# Designing a minibinder against a bacterial response regulator

The target is a bacterial response regulator, or possibly one domain of it. The site considered here comprises a strand, the helices on either side and their connecting loops.

Target sequence: MGRLALDDGARKVLVVDDDADWREFLRVSLEDLGYETTEAADGQEALDSLKRGERFGVMLLDLNMPGMSGLEVVEKLPRAATTPRIVFLTSAAAQDVGSALMSGPHYYLPKGASRDQLSLLLQSLGV

Starting binder: MRREEVSFTISKEEFLRALEKSESGEAYYRQARRVYPDSPNAVAIVRGNGDNADITVVRKAPEQ

Structure prediction before any mutation:
Amino acid sequence: MGRLALDDGARKVLVVDDDADWREFLRVSLEDLGYETTEAADGQEALDSLKRGERFGVMLLDLNMPGMSGLEVVEKLPRAATTPRIVFLTSAAAQDVGSALMSGPHYYLPKGASRDQLSLLLQSLGV
Amino acid sequence: MRREEVSFTISKEEFLRALEKSESGEAYYRQARRVYPDSPNAVAIVRGNGDNADITVVRKAPEQ
Repeated sequence: MGRLALDDGARKVLVVDDDADWREFLRVSLEDLGYETTEAADGQEALDSLKRGERFGVMLLDLNMPGMSGLEVVEKLPRAATTPRIVFLTSAAAQDVGSALMSGPHYYLPKGASRDQLSLLLQSLGV
Repeated sequence: MRREEVSFTISKEEFLRALEKSESGEAYYRQARRVYPDSPNAVAIVRGNGDNADITVVRKAPEQ
């Protein structure tokens, strides 16, 4: 029996959204593309995953979540070299998208992206 | 997969105005459609850059 491949974090994606159906679509699509996924149903769960030292290449982050918004998640992220690249994947209003994008060198894609569009996004980010 | 892409930069103000005037996703689709009118699966990826927004439109390269 050969040694199992190690998870290197670069191919691991943190999916943060309070919509369970959307998270499931993302999980299935990303895993079919060869990525490992961890899900968070709210901003605190996302922060807890990062604080436990889990490494991710990308975080797909909704803005409109109950309790803690995606912008608040970004504000609370540790400032470390291991912080994932952030893609706001959201149906939020333009003002909120604009504020989130200007908070740092982050990316945006509206919800409803196809598997092919997700693949193009991730490849353009180098993951 | 071979990819083609084009990038350009607009101000934050210009981006927000365009986004506010869009129906869901229209500004996003318009950017992709303007660059690659024959590629319905092209995607416009937006990245924050200080007071600007960098837009990269990506498609799967057509076969020759």

All structures and binding outcomes described here come from computation, and none has been measured. Each candidate modifies the reference, meaning the best design so far. Residues numbered up to 64 belong to the binder below, and higher numbers to the target.

## The binder's contacts around the target strand

The first candidate combines M to H at position 1, Y to L at position 28 and K to F at position 60. M1 rests on the target's L120, which K60 grazes, and Y28 lies against L109 and P110. In our computational screen, the combination is predicted to weaken binding. H1 has no stable partner, L28 moves to Y108, and F60 meets L120 and Q123 while R3 loses both. No single replacement can be blamed.

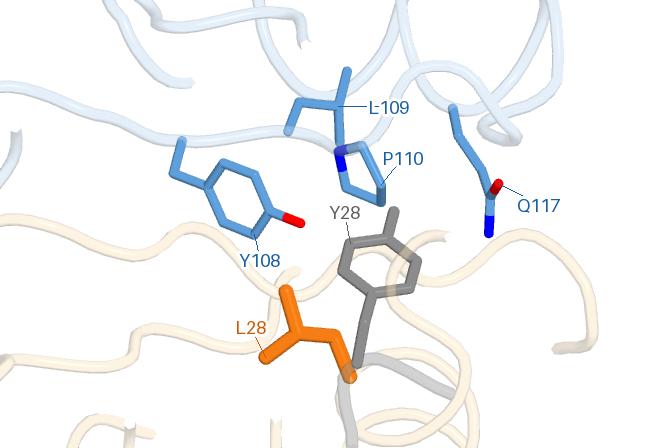
Y to L at position 28 near Y108, L109 and P110, with the old side chain gray, the new one orange and target residues blue. Only one of the repeated predictions is pictured each time, with dashes for its possible hydrogen bonds; some don't hold up in repeat predictions, and the text doesn't count them.

Next comes V to I at position 43, where a strand valine touches L109, Q117 and L120. If it is introduced, the predicted verdict for binding is improvement. I43 keeps those partners and adds L121, although A42 loses its backbone hydrogen bond to Q117. The extra carbon probably fills space among the leucines. This candidate becomes the reference.

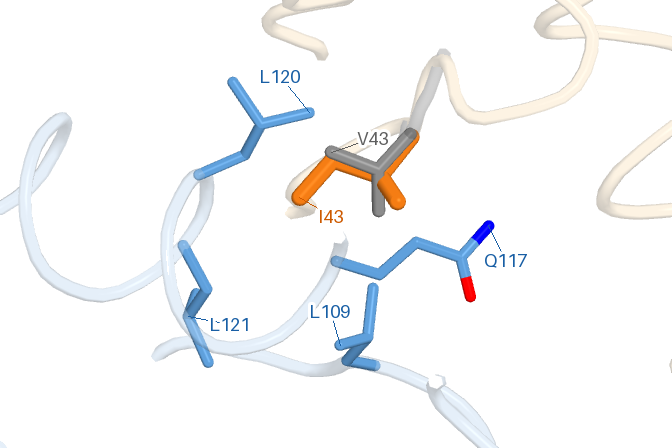
V to I at position 43, with target L109, Q117, L120 and L121.

Three strand replacements follow together: A to W at position 44, I to R at position 45 and V to T at position 58. A44 grazes Y108 and L109, I45 touches Y107 and L121, and V58 meets L120. This candidate is modelled to bind much more loosely. R45 and T58 keep the old partners and R45 adds S124, but R3 loses contacts with Q123. Polar groups may suit the leucine surface poorly, though the bulky tryptophan could also contribute.

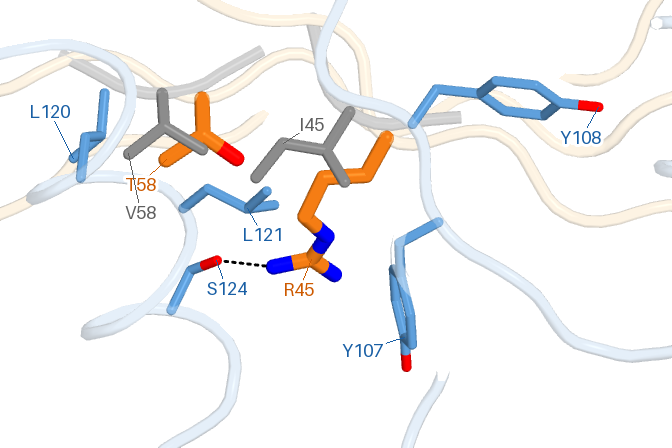
I to R at position 45 and V to T at position 58, with target Y107, L120, L121 and S124.

Consider G to P at position 48, where glycine forms a backbone hydrogen bond with the backbone of H106. When proline enters the reference, predicted binding is weakened. P48 touches M102, G104 and P105, but the hydrogen bond is gone. Proline has no amide hydrogen and restricts the backbone, so it probably disrupts the pairing between chains.

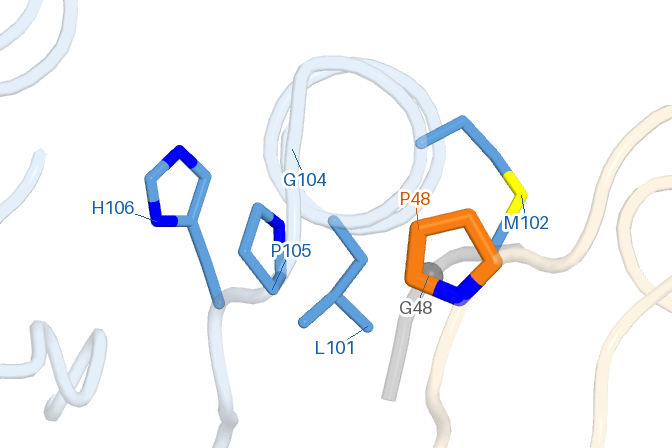
G to P at position 48, with target M102, G104, P105 and H106.

I to H at position 45 alters a side chain lying against Y107 and L121. Our screen predicts weaker binding. H45 retains both neighbours and gains a hydrogen bond to S124, which apparently does not repay the cost of putting a polar ring on a hydrophobic patch.

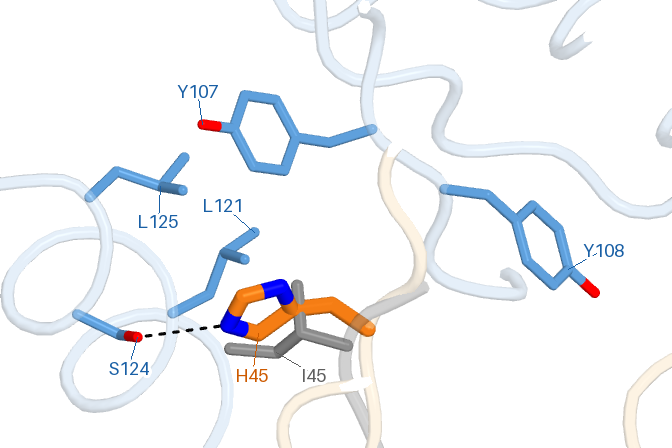
I to H at position 45, with target Y107, L121 and S124.

## The rim near target M102 and Q123

D to W at position 51 replaces a loop residue that only brushes M102. The computed verdict is essentially no change. W51 now lies against M102, while Y28 loses contact with Y108 and L109, so gains and losses may cancel. The reference stays.

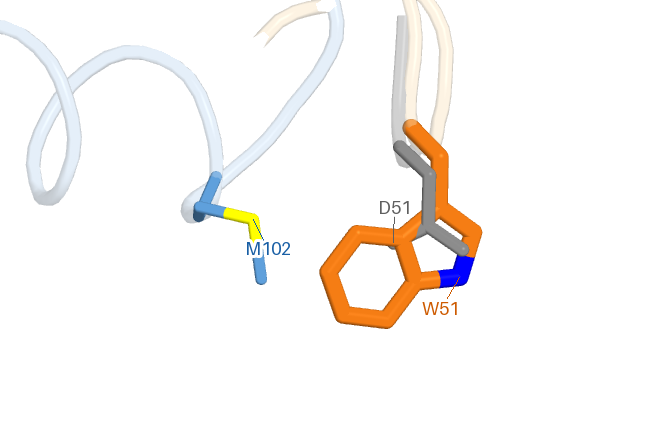
D to W at position 51, with target M102.

Another candidate joins R to K at position 3, Y to A at position 29 and G to P at position 48. R3 touches L120 and hydrogen-bonds to Q123, Y29 rests on P110, and G48 pairs with H106. This binder is expected to hold the target more loosely. It shifts position, K3 merely touches Q123, A29 has no stable partner, and P48 trades the H106 bond for contact with M102 and G104. Any of these losses could matter.

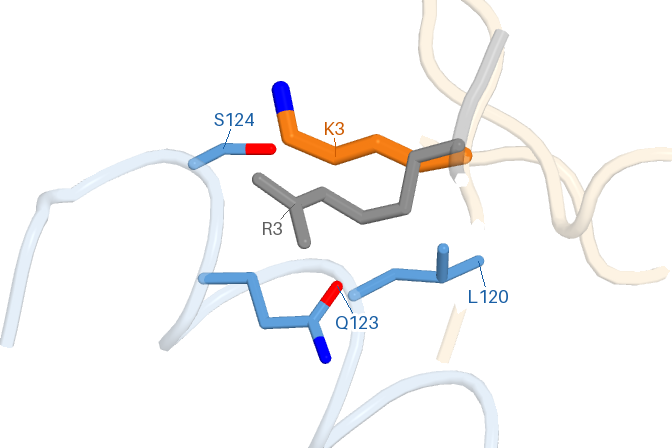
R to K at position 3, with target L120, Q123 and S124.

## The face toward target L101 and Y108

Take V to F at position 46. Valine pairs its backbone with that of Y108 and also nestles against that residue. With phenylalanine in the reference, modelled binding is weakened. Both interactions survive, but F15 and Y28 lose Y108, and Y29 loses P110. The larger ring probably crowds the binder's helices away.

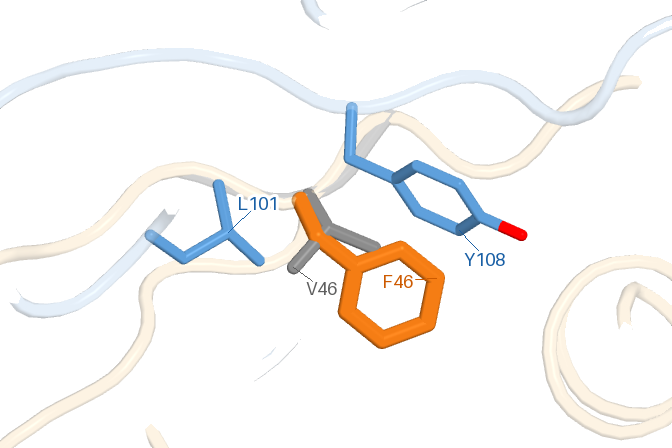
V to F at position 46, with target L101 and Y108.

V to E at position 46 changes the same partner of Y108. In our screen, it is predicted to weaken binding greatly. No reliable complex emerges, so new contacts cannot be read. Burying a charge is a likely cost, and together with phenylalanine it suggests a need for something compact and nonpolar.

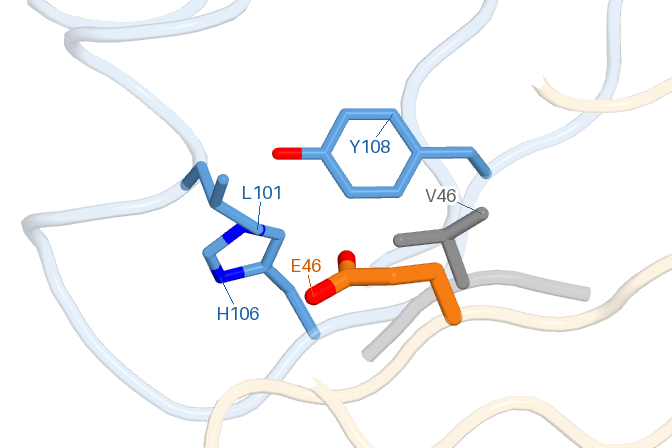
V to E at position 46, with target L101, H106 and Y108.

Now combine S to I at position 22, A to V at position 53 and I to V at position 55. None of the old residues touches the target consistently. If these are introduced, the predicted verdict is a large improvement. V53 only grazes L101, and I22 and V55 still lack stable partners. Elsewhere, Y29 gains L109 and G112, and the M1 backbone hydrogen-bonds to Q123. Direct contacts at the replaced positions do not explain the gain; altered internal packing may seat the binder better. All three join I43 in the new reference.

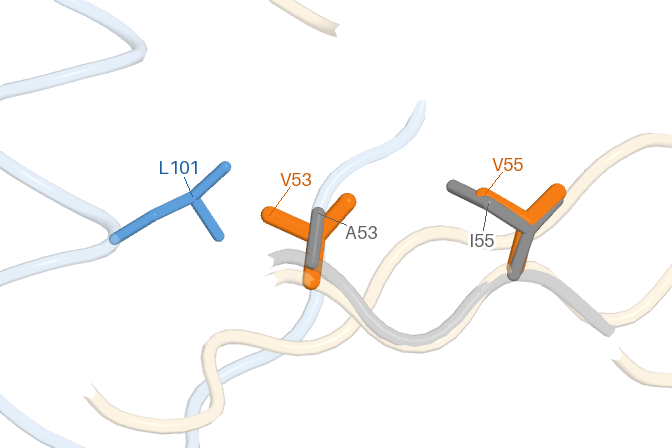
A to V at position 53 and I to V at position 55, with target L101.

## The binder's helices and pairing strand

The next candidate carries E to W at position 20, I to T at position 43 and V to L at position 46. E20 brushes A94, I43 sits among L109, Q117, L120 and L121, and V46 pairs with Y108. It is predicted to bind far more loosely, and cannot be placed reliably on the target. Threonine may fill the leucine patch poorly, but its effect is not isolated.

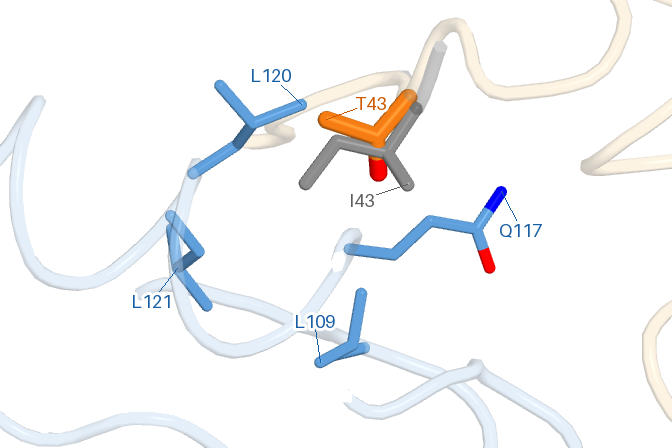
I to T at position 43, with target L109, Q117, L120 and L121.

E to Y at position 20 alone changes the helix residue that skims A94. When it is introduced, computed binding is greatly weakened. Y20 settles against A94, and M1 loses its bond to Q123. These modest contact changes do not explain so large a drop.

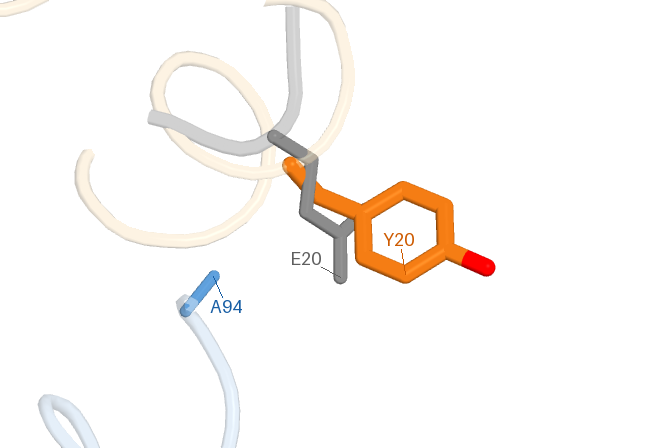
E to Y at position 20, with target A94.

Y to A at position 29 replaces a tyrosine that now touches L109, P110, G112, A113 and Q117, and hydrogen-bonds to the backbones of P110 and A113. The screen predicts weaker binding. A29 keeps none of these contacts, presumably because a methyl group can neither reach the target loop nor form hydrogen bonds.

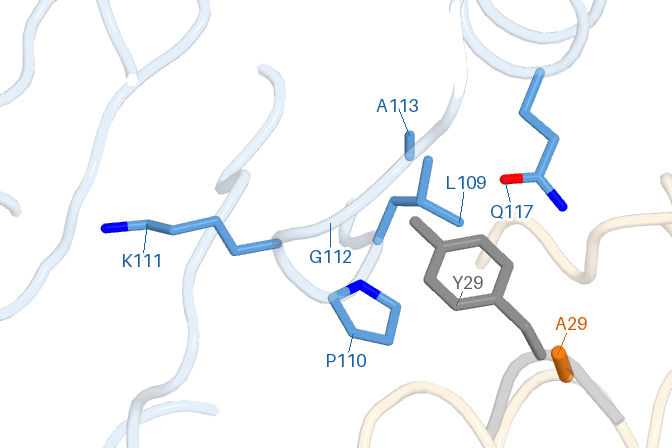
Y to A at position 29, with target L109, P110, G112, A113 and Q117.

Next, Y to S at position 28 accompanies V to W at position 46 and R to D at position 47. Y28 touches Y108 and P110, V46 pairs with Y108, and R47 lies along P105 and Y107, hydrogen-bonding to the latter. The predicted verdict is severe impairment, with no dependable bound arrangement. Crowding at position 46 and lost contacts at the other two are all plausible causes.

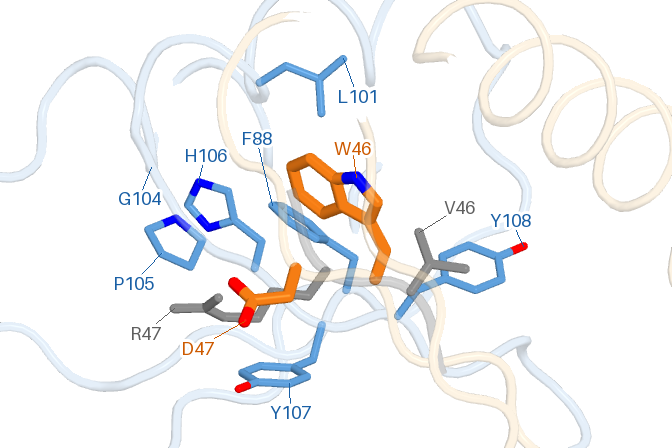
V to W at position 46 and R to D at position 47, with target L101, P105, Y107 and Y108.

G to I at position 48 returns to the backbone partner of H106. This candidate is modelled to bind much more loosely. I48 touches L101 but loses the H106 bond, and M1 lets go of S119 and Q123. Since proline also loses the H106 bond, the pairing probably depends on glycine's small size or flexibility.

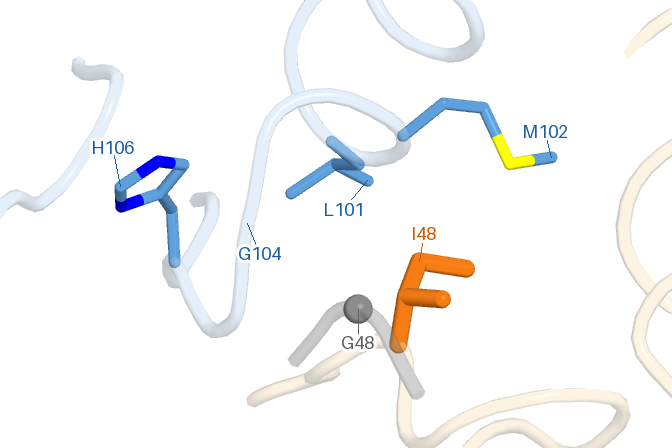
G to I at position 48, with target L101, M102, G104 and H106.

## Along the target's flanking helices

R to Q at position 3 replaces the arginine that touches L120 and hydrogen-bonds to Q123. When it enters the reference, predicted binding is left essentially unchanged. Q3 touches both residues and bonds to the L120 backbone instead, apparently an even exchange. It is not carried forward.

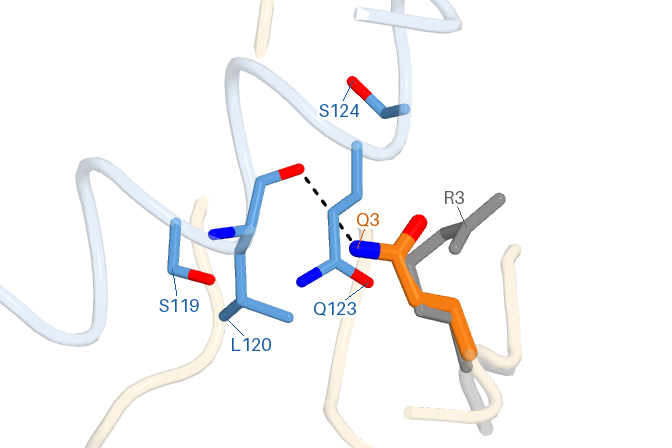
R to Q at position 3, with target L120 and Q123.

Another combination is K to L at position 12, E to D at position 23 and Y to A at position 29. K12 touches M102, E23 has no stable partner, and Y29 engages the region around P110 and A113. In our screen, it is predicted to weaken binding. L12 adds L101, while D23 and A29 make no lasting contact. Losing the tyrosine is a likely cause, since that replacement alone is also unfavorable.

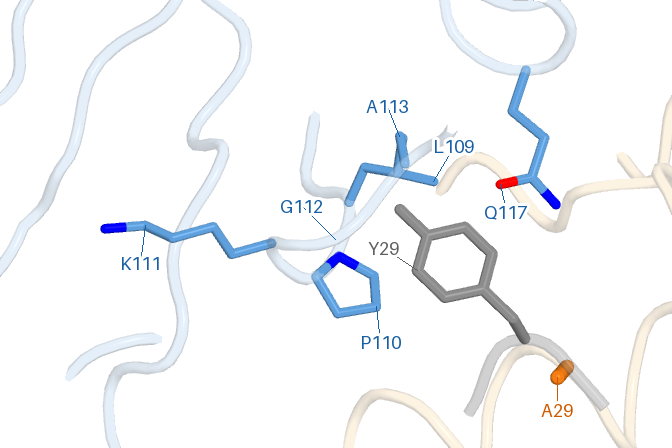
Y to A at position 29, with target P110, G112, A113 and Q117.

## The interface as a whole

The best design carries I22, I43, V53 and V55, and is predicted to bind far better than the start.

Its sequence: MRREEVSFTISKEEFLRALEKIESGEAYYRQARRVYPDSPNAIAIVRGNGDNVDVTVVRKAPEQ

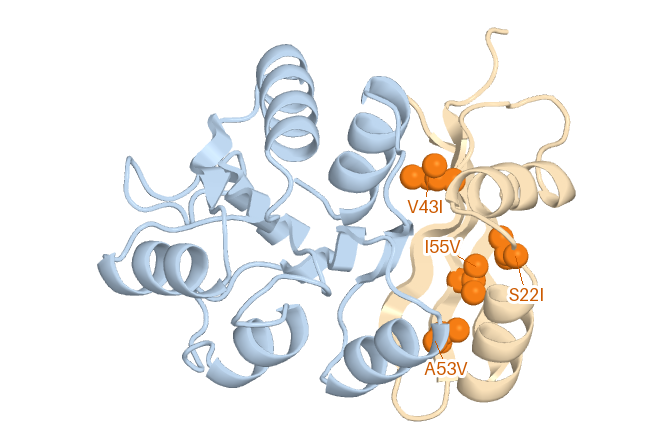
The whole final complex, with the target pale blue, the binder pale orange and side chains that differ from the start as orange spheres.

The predictions favor a binder strand that pairs with the target's Y108 and H106 through a compact, nonpolar V46 and a glycine at position 48. Hydrophobic I43, I45 and V58 cover the patch around L109, L120 and L121, while R47 lies along Y107. From the binder's helices, F15, L16, L19 and Y28 cover the surface spanning A94, L101 and Y108, and a tyrosine at position 29 supplies both packing and hydrogen bonds. Position 3 accepts arginine or glutamine, and I22, V53 and V55 are favored as a set despite little direct contact.

The predictions argue against polar side chains at position 45, bulk or charge at 46, proline or isoleucine at 48, truncation at 29 and tyrosine at 20. They give little reward for an added contact that costs backbone pairing or a good hydrophobic fit.